# A nanobody against a bacterial aminoacyl-tRNA synthetase class I anticodon-binding domain-containing protein

Target sequence: MIVKTLQERAKTIREMAEGAAFYFRETIEYDPKAAEKFLTADSAPLFDSLAERLTALEGFTEAEIEKVFNSIMEETGLKLGKIAQPVRVALTGTTISPGIFETMEALGKEATLGRLKAASKHAMGPAGA

Starting nanobody, numbered sequentially along the chain: QVQLQESGGGLVQPGGSLRLSCAASGSKVSADLMGWYRQPPGKQREWVATIYLKGLALYADSVKGRFAISRDNAKNTVYLQMNDLKPEDTAVYYCNAEFDDGYSWGQGTQVTVSS

In silico complex, binder last:
């Protein structure tokens, strides 16, 4: 269950509603500066590789998602931030968000994969050119 | 500062092979990733292959099984072995490299596959 405490949630309902809006959007609008920096042509292969690995997961939990990120880090030599920041922009439109694994678990597999695919297409430029 | 120089392009018959090289100069550290892109005549630039610092290599579907990317970290150099070349592989091939502070792109090398 994502709800931590009702009292804490009640104190910041407006902030939580605004901060959680990306969970319910059909499509993600990207902050232009974040997209320019993180949704580059080189990000597309990373998104595609991540999506393939996530598709294979039977459970879509923080722990299992973290294992996927760790294996990518080991195989590429990239530090977590180099992977997580582009993914944050893909999933939420900005670089300012809660923990990336918690966000992905809360979004669920279908939404996460869809947003990774859309971000990959954005990073490569207009589709069907 | 960082400059990338491609070499190894040329004219080749279908079924032939070429090996492209791209060396980065002016960098004191190895690139986090290096890759190859190509721009076919009249088309947009498209991704071909990427290789990361620790050796993971990724390929576009159109070149899997025919192309092999590799890198020499001591020389900051990336290679693209292109086998079983087809006319649709005709393009200007660009290398790129990502360092902590940004991307560098080469000027391109022409590959022409023609009978």
């Amino acid at each position: 269950m994502i709800v931590k405490t009702l009292q804490e949630r009640a104190k910041t309902i407006r902030e939580m509603a605004e901060g959680a809006a990306f969970y319910f959007r059909e499509t993600i609008e990207y902050d232009p500066k974040a997209a320019e920096k993180f949704l580059t042509a080189d990000s597309a292969p990373l998104f595609d590789s991540l999506a393939e690995r996530l598709t294979a997961l039977e459970g879509f939990t923080e722990a299992e998602i973290e294992k996927v990120f760790n294996s990518i880090m080991e195989e590429t030599g990239l530090k977590l931030g180099k992977i997580a920041q582009p993914v944050r922009v893909a999933l939420t439109g900005t670089t300012i968000s809660p923990g990336i694994f918690e966000t992905m678990e809360a979004l669920g597999k279908e939404a996460t994969l869809g947003r990774l695919k859309a971000a990959s297409k954005h990073a490569m430029g207009p589709a069907g050119a | 500062q960082v400059q990338l120089q491609e070499s190894g392009g040329g004219l080749v018959q279908p079924g032939g092979s070429l090996r492209l090289s791209c060396a980065a100069s002016g960098s004191k550290v190895s690139a986090d990733l290096m890759g190859w892109y190509r721009q076919p005549p009249g088309k947009q630039r498209e991704w071909v292959a990427t290789i990361y610092l620790k050796g993971l290599a990724l390929y576009a579907d159109s070149v899997k099984g025919r192309f092999a990317i590799s890198r020499d970290n001591a020389k900051n150099t990336v290679y693209l072995q292109m086998n079983d070349l087809k006319p649709e592989d005709t393009a200007v091939y660009y290398c790129n490299a990502e360092f902590d502070d940004g991307y560098s792109w080469g000027q391109g090398t022409q590959v022409t596959v023609s009978s």

All structures here are computed, and each edit's effect is a prediction, not a measurement.

## CDR2 and its flanking loops

What happens when the binder takes glycine in place of Tyr52, phenylalanine in place of Leu58, asparagine in place of Asp100 and arginine in place of Tyr103? This variant is expected to hurt relative to the reference, the best design so far, which here is the starting nanobody. No reliable pose emerges. Glycine removes a CDR2 ring that rests on the target's Thr76 and Leu78, a plausible cost, though any of the edits could contribute.

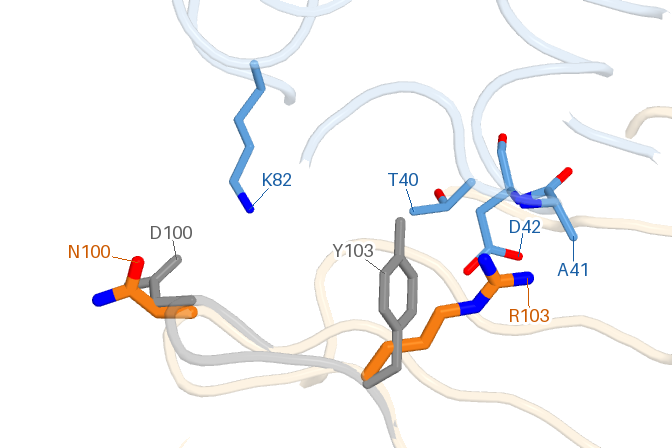
Arg103 and Asn100 overlaid on the reference pose near target Thr40, Asp42 and Lys82, with old side chains gray, new ones orange and target residues blue. The close-ups each come from a single predicted structure, whose polar contacts are dashed; the discussion ignores those that don't recur across predictions.

What about phenylalanine in place of Tyr52, with isoleucine in place of both Leu53 and Leu56? These edits are also expected to hurt, and the pose becomes uncertain. In the reference, Leu53 forms a backbone hydrogen bond with target Thr76, while Leu56 lies against target Glu75 and Thr76. Isoleucine branches nearer the backbone and may fit this turn poorly.

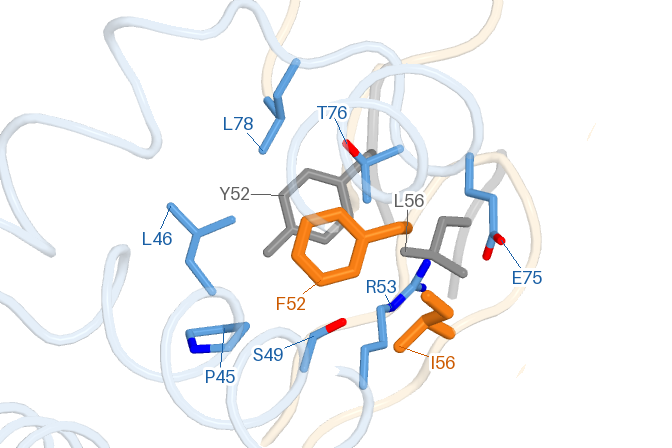
Phe52 and Ile56 near target Glu75, Thr76 and Leu78.

How does phenylalanine in place of Tyr52 fare alongside isoleucine in place of Thr50, serine in place of Asp100 and asparagine in place of Tyr103? The prediction is that it hurts, with no dependable placement. Thr50 and Asp100 only graze the target, so losing Tyr52's hydroxyl or Tyr103's packing on target Thr40 may matter more.

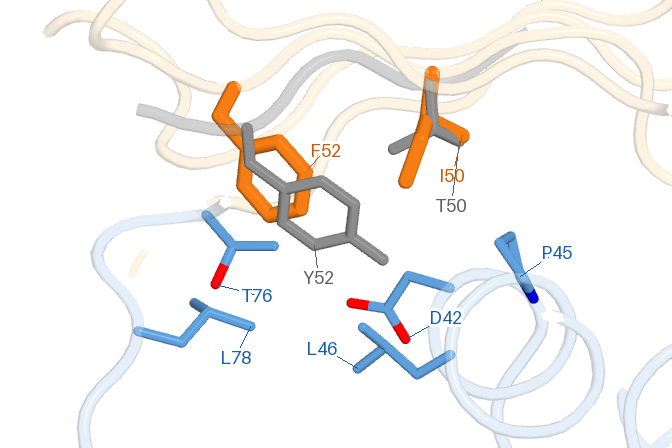
Phe52 and Ile50 near target Asp42, Pro45 and Leu78.

Now suppose tryptophan in place of Tyr52, valine in place of both Leu33 and Tyr103, and phenylalanine in place of Asn96? Little change is expected, and the reference stays. Trp52 keeps the target's Thr76 and Leu78 covered and reaches Pro45 and Leu46. Val33 still touches target Asp42, but Phe96 trades a hydrogen bond to it for packing, and Val103 only brushes the surface. Gains and losses may cancel.

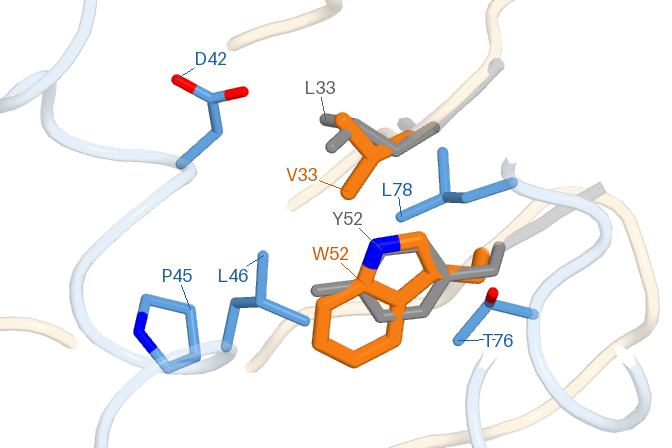
Trp52 and Val33 near target Asp42, Pro45, Leu46 and Leu78.

What follows from tyrosine in place of Leu33, phenylalanine in place of Tyr52, leucine in place of Lys54 and glutamine in place of Leu56? Together they are expected to hurt. The edits alter residues that pack on target Asp42 and the Glu75 to Leu78 stretch, and without a trustworthy pose the cause stays unclear.

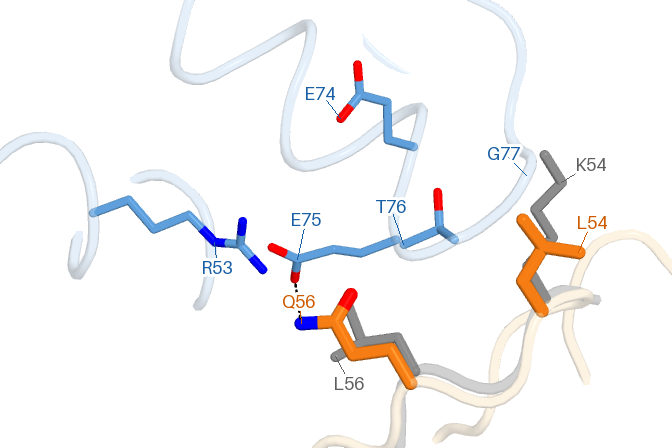
Leu54 and Gln56 near target Glu75, Thr76 and Gly77.

And threonine in place of Tyr52, tyrosine in place of both Lys54 and Leu58, and leucine in place of Tyr103? This set should hurt too, and it yields no settled pose. Threonine is probably too short to cover target Leu78, while tyrosine may crowd target Pro45 and Ser49, where Leu58 sits.

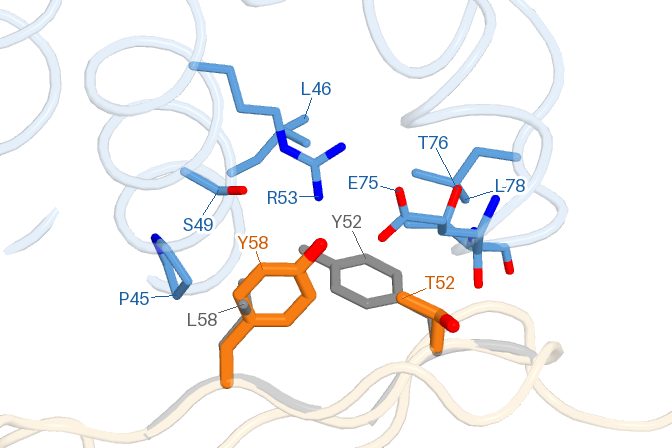
Tyr58 and Thr52 overlaid on the reference pose near target Pro45, Ser49 and Leu78.

What comes of tyrosine in place of Leu33, glycine in place of Lys54, lysine in place of Ala57 and glutamine in place of Tyr103? The combination is expected to help and becomes the reference. Tyr33 in CDR1 and Gln103 in CDR3 now hydrogen-bond to target Asp42, although Asn96 stops doing so. Gly54 gives up side-chain packing but keeps the backbone bond to target Thr76, and position 57 has no stable contact before or after. Polar partners for Asp42 may explain the gain, but no edit is isolated.

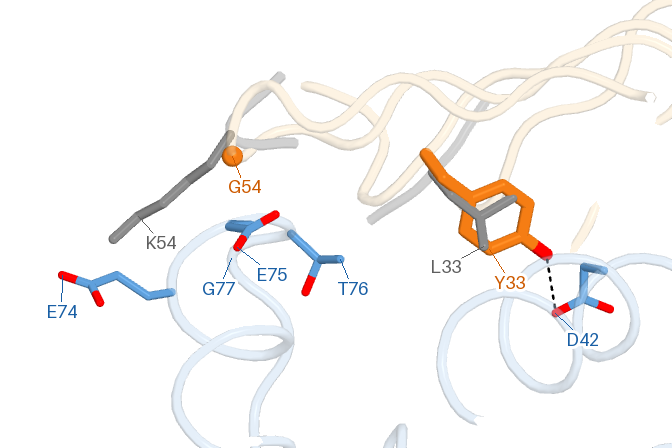
Gly54 and Tyr33 near target Asp42, Thr76 and Gly77.

## The CDR2 turn at the target's Glu75 and Thr76

What does methionine in place of Leu56 do alone? It is expected to hurt badly, leaving no credible pose. Leu56 packs on target Glu75 and Thr76 and bonds to Glu75 backbone to backbone. Methionine is hydrophobic too, so leucine's forked shape may be what counts.

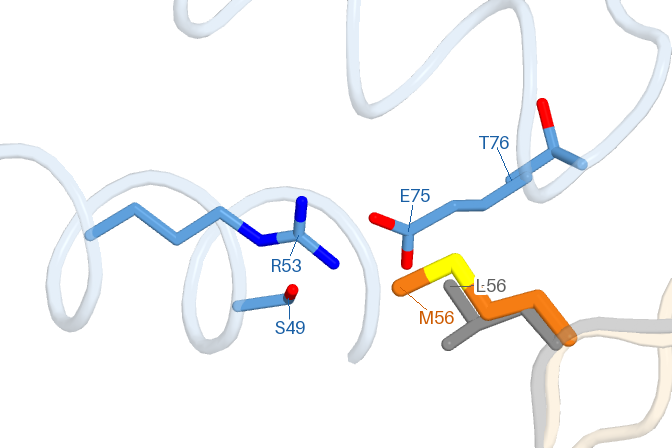
Met56 near target Ser49, Glu75 and Thr76.

What if the turn gets leucine in place of Gly54, aspartate in place of Gly55, phenylalanine in place of Leu56 and arginine in place of Leu58? These edits are expected to hurt greatly, and the binder cannot be placed reliably. Replacing the glycines could strain the turn, and Asp55 would bring negative charge near target Glu75.

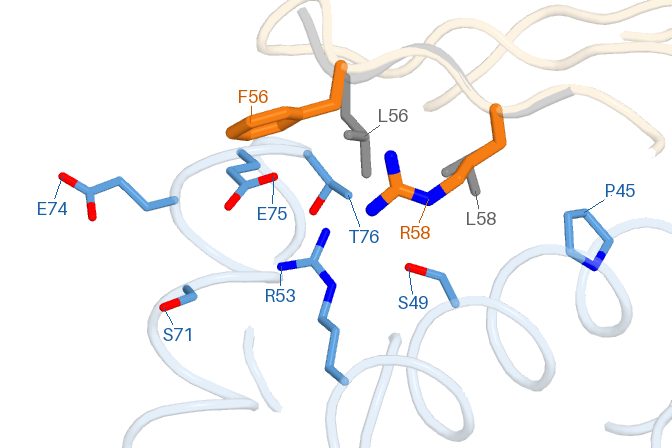
Phe56 and Arg58 overlaid on the reference pose near target Pro45, Ser49 and Glu75.

How about valine in place of Leu56? It too is expected to hurt severely, with no firm pose. Valine is shorter and may not reach across target Glu75 and Thr76. With the methionine result, this suggests a need for a precise fit.

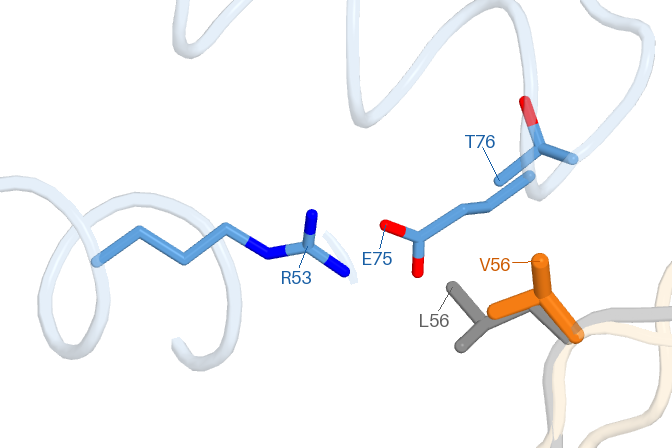
Val56 overlaid on the reference pose near target Glu75 and Thr76.

Does serine in place of Leu53 matter? No real difference is expected, so the reference stands. Leu53 now hardly meets target Thr76, whereas serine hydrogen-bonds to its backbone, and Gly55 gains a backbone bond to target Glu75. The added bonds bring no evident advantage.

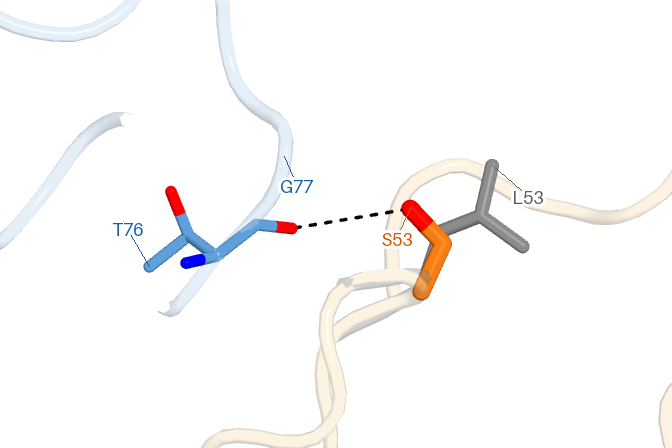
Ser53 near target Thr76 and Gly77.

What is the effect of phenylalanine in place of Tyr52, alanine in place of Gly54 and histidine in place of Leu56? They are expected to hurt heavily, and the pose is again doubtful. All three positions meet target Thr76. Given the single edits at 56, losing leucine could be enough to account for this.

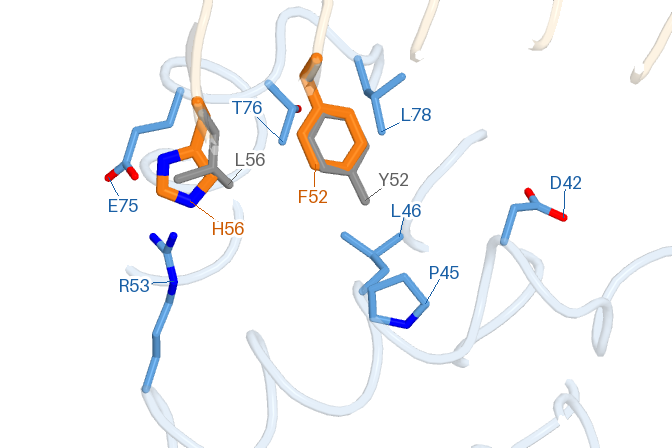
Phe52 and His56 overlaid on the reference pose near target Glu75, Thr76 and Leu78.

## The target's Asp42 and Gly77

What happens with glutamate in place of Val29, lysine in place of Leu53 and arginine in place of Gln103? This variant is expected to help greatly and takes over as the reference. Arg103 turns a hydrogen bond with target Asp42 into a salt bridge, and it also packs against and hydrogen-bonds to target Thr40. Lys53 lies on target Gly77, while position 29 still makes no lasting contact.

Elsewhere, the binder's Tyr37 and Asn96 gain hydrogen bonds to Asp42, and its Glu98 loses both an unfavorable approach to Asp42 and a salt bridge with target Lys82. Better charge pairing is a likely benefit, though the edits share the credit.

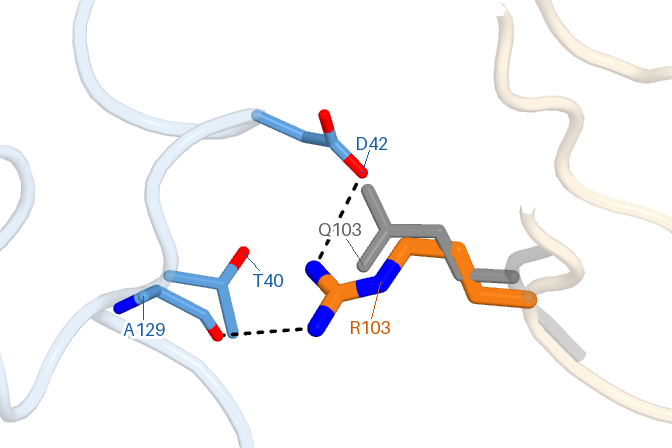
Arg103 near target Thr40, Asp42 and Ala129.

What about arginine in place of Lys53? A large loss is predicted: the edit is expected to hurt even though the charge is kept. Lysine packs on target Gly77, while arginine only skims Thr76 and Gly77. Its broad tip may fit poorly, but the contacts do not explain so large an effect.

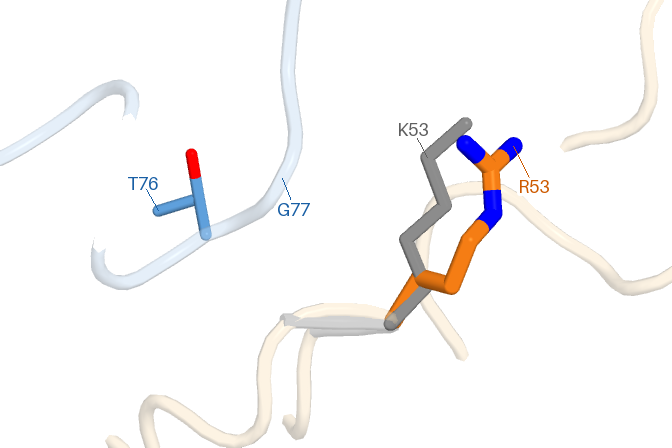
Binder Arg53 near target Thr76 and Gly77.

## The target's Pro45, Leu78 and Lys82

What does glycine in place of Leu58 do? It is expected to help, and it is carried into the reference. Leucine's packing on target Pro45 and Ser49 all but vanishes. In exchange, binder Asp32, Tyr37 and Trp47 gain packing on target Lys82, Asp42 and Ala41 respectively, although Tyr33 and Arg103 lose hydrogen bonds. Removing the side chain may let the binder settle more snugly.

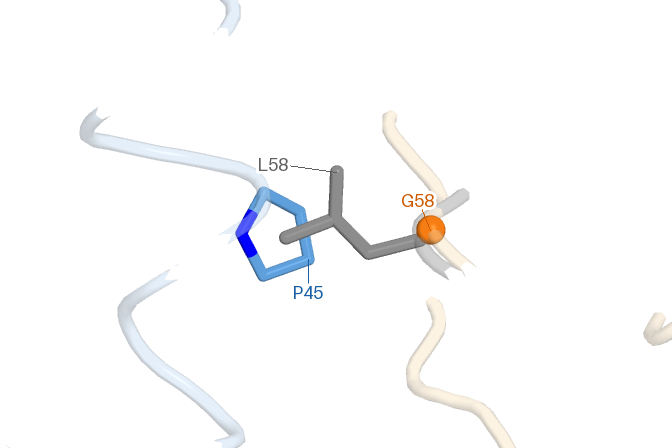
The edit to Gly58 near target Pro45, with the previous binder overlaid on the new pose.

How does the binder fare with serine in place of Asp32, tyrosine in place of Gly54, aspartate in place of Gly55 and tryptophan in place of Gly58? The variant is expected to hurt substantially. Tyr54 packs on target Thr76 and Gly77, and Trp58 on target Pro45 and Ser49. However, Ser32 loses the salt bridge to target Lys82, positions 54 and 55 lose their backbone bonds, and Thr50 lets go of target Asp42. The extra packing apparently cannot compensate.

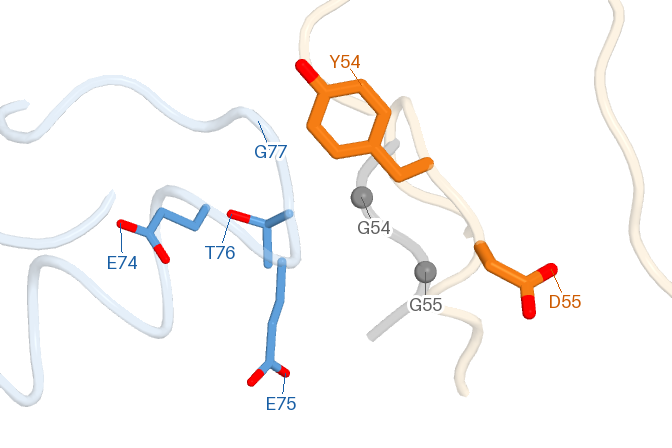
Tyr54 and Asp55 near target Glu75, Thr76 and Gly77.

What about serine in place of Tyr52 alone? Expect it to hurt sharply, with no convincing pose. Tyr52 now hydrogen-bonds to the backbone of target Asp42 while covering Thr76 and Leu78. Serine keeps a hydroxyl but probably lacks the reach for either job.

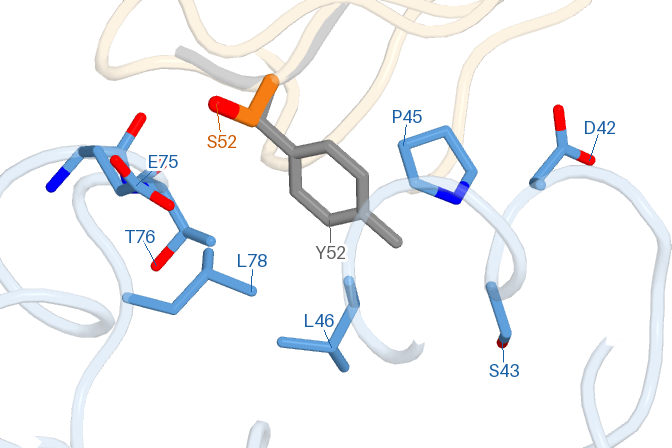
Ser52 overlaid on the reference pose near target Asp42, Thr76 and Leu78.

What results from threonine in place of Asp32, alanine in place of Tyr33, proline in place of Gly54 and asparagine in place of Asp100? These edits are expected to hurt considerably, and no pose can be trusted. Both aspartates that pair with target Lys82 disappear, along with Tyr33's ring against target Asp42. Proline also restricts the turn and has no backbone NH to donate.

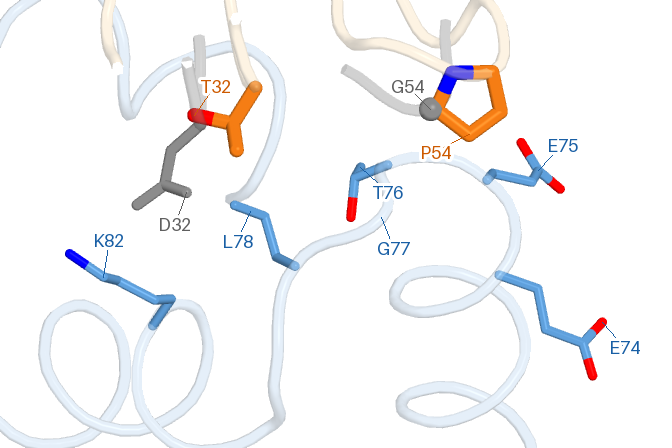
Thr32 and Pro54 near target Thr76, Leu78 and Lys82.

## The whole interface

The best design is the variant that introduces Gly58, which also carries Glu29, Tyr33, Lys53, Gly54, Lys57 and Arg103. Its modelled interface is confident, and it is predicted to be far better than the start.

Final sequence: QVQLQESGGGLVQPGGSLRLSCAASGSKESADYMGWYRQPPGKQREWVATIYKGGLKGYADSVKGRFAISRDNAKNTVYLQMNDLKPEDTAVYYCNAEFDDGRSWGQGTQVTVSS

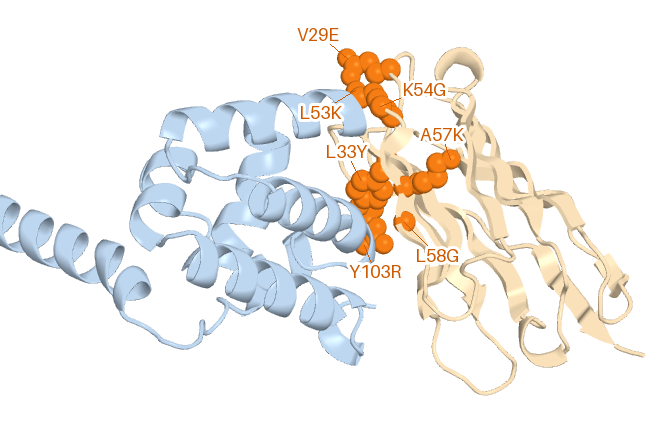
The final complex, with the target pale blue, the binder pale orange and side chains that differ from the start as orange spheres.

The predictions favor surrounding target Asp42 with a positive charge from binder Arg103, hydrogen bonds from Tyr37, Thr50 and Asn96, and packing from Tyr33. They favor acidic residues at binder positions 32 and 100 opposite target Lys82, and Trp47 over target Ala41, Pro45 and Met124. Much of this support comes from modelled contacts and grouped edits.

In CDR2, they favor a large aromatic residue at 52, lysine at 53, leucine at 56 and glycine at 58, with glycines at 54 and 55 bonding to the backbone of target Thr76 and Glu75. Single edits argue against serine at 52, arginine at 53, and methionine or valine at 56. Phenylalanine at 52 and bulky replacements for the glycines also look unfavorable, though they appear only alongside other edits.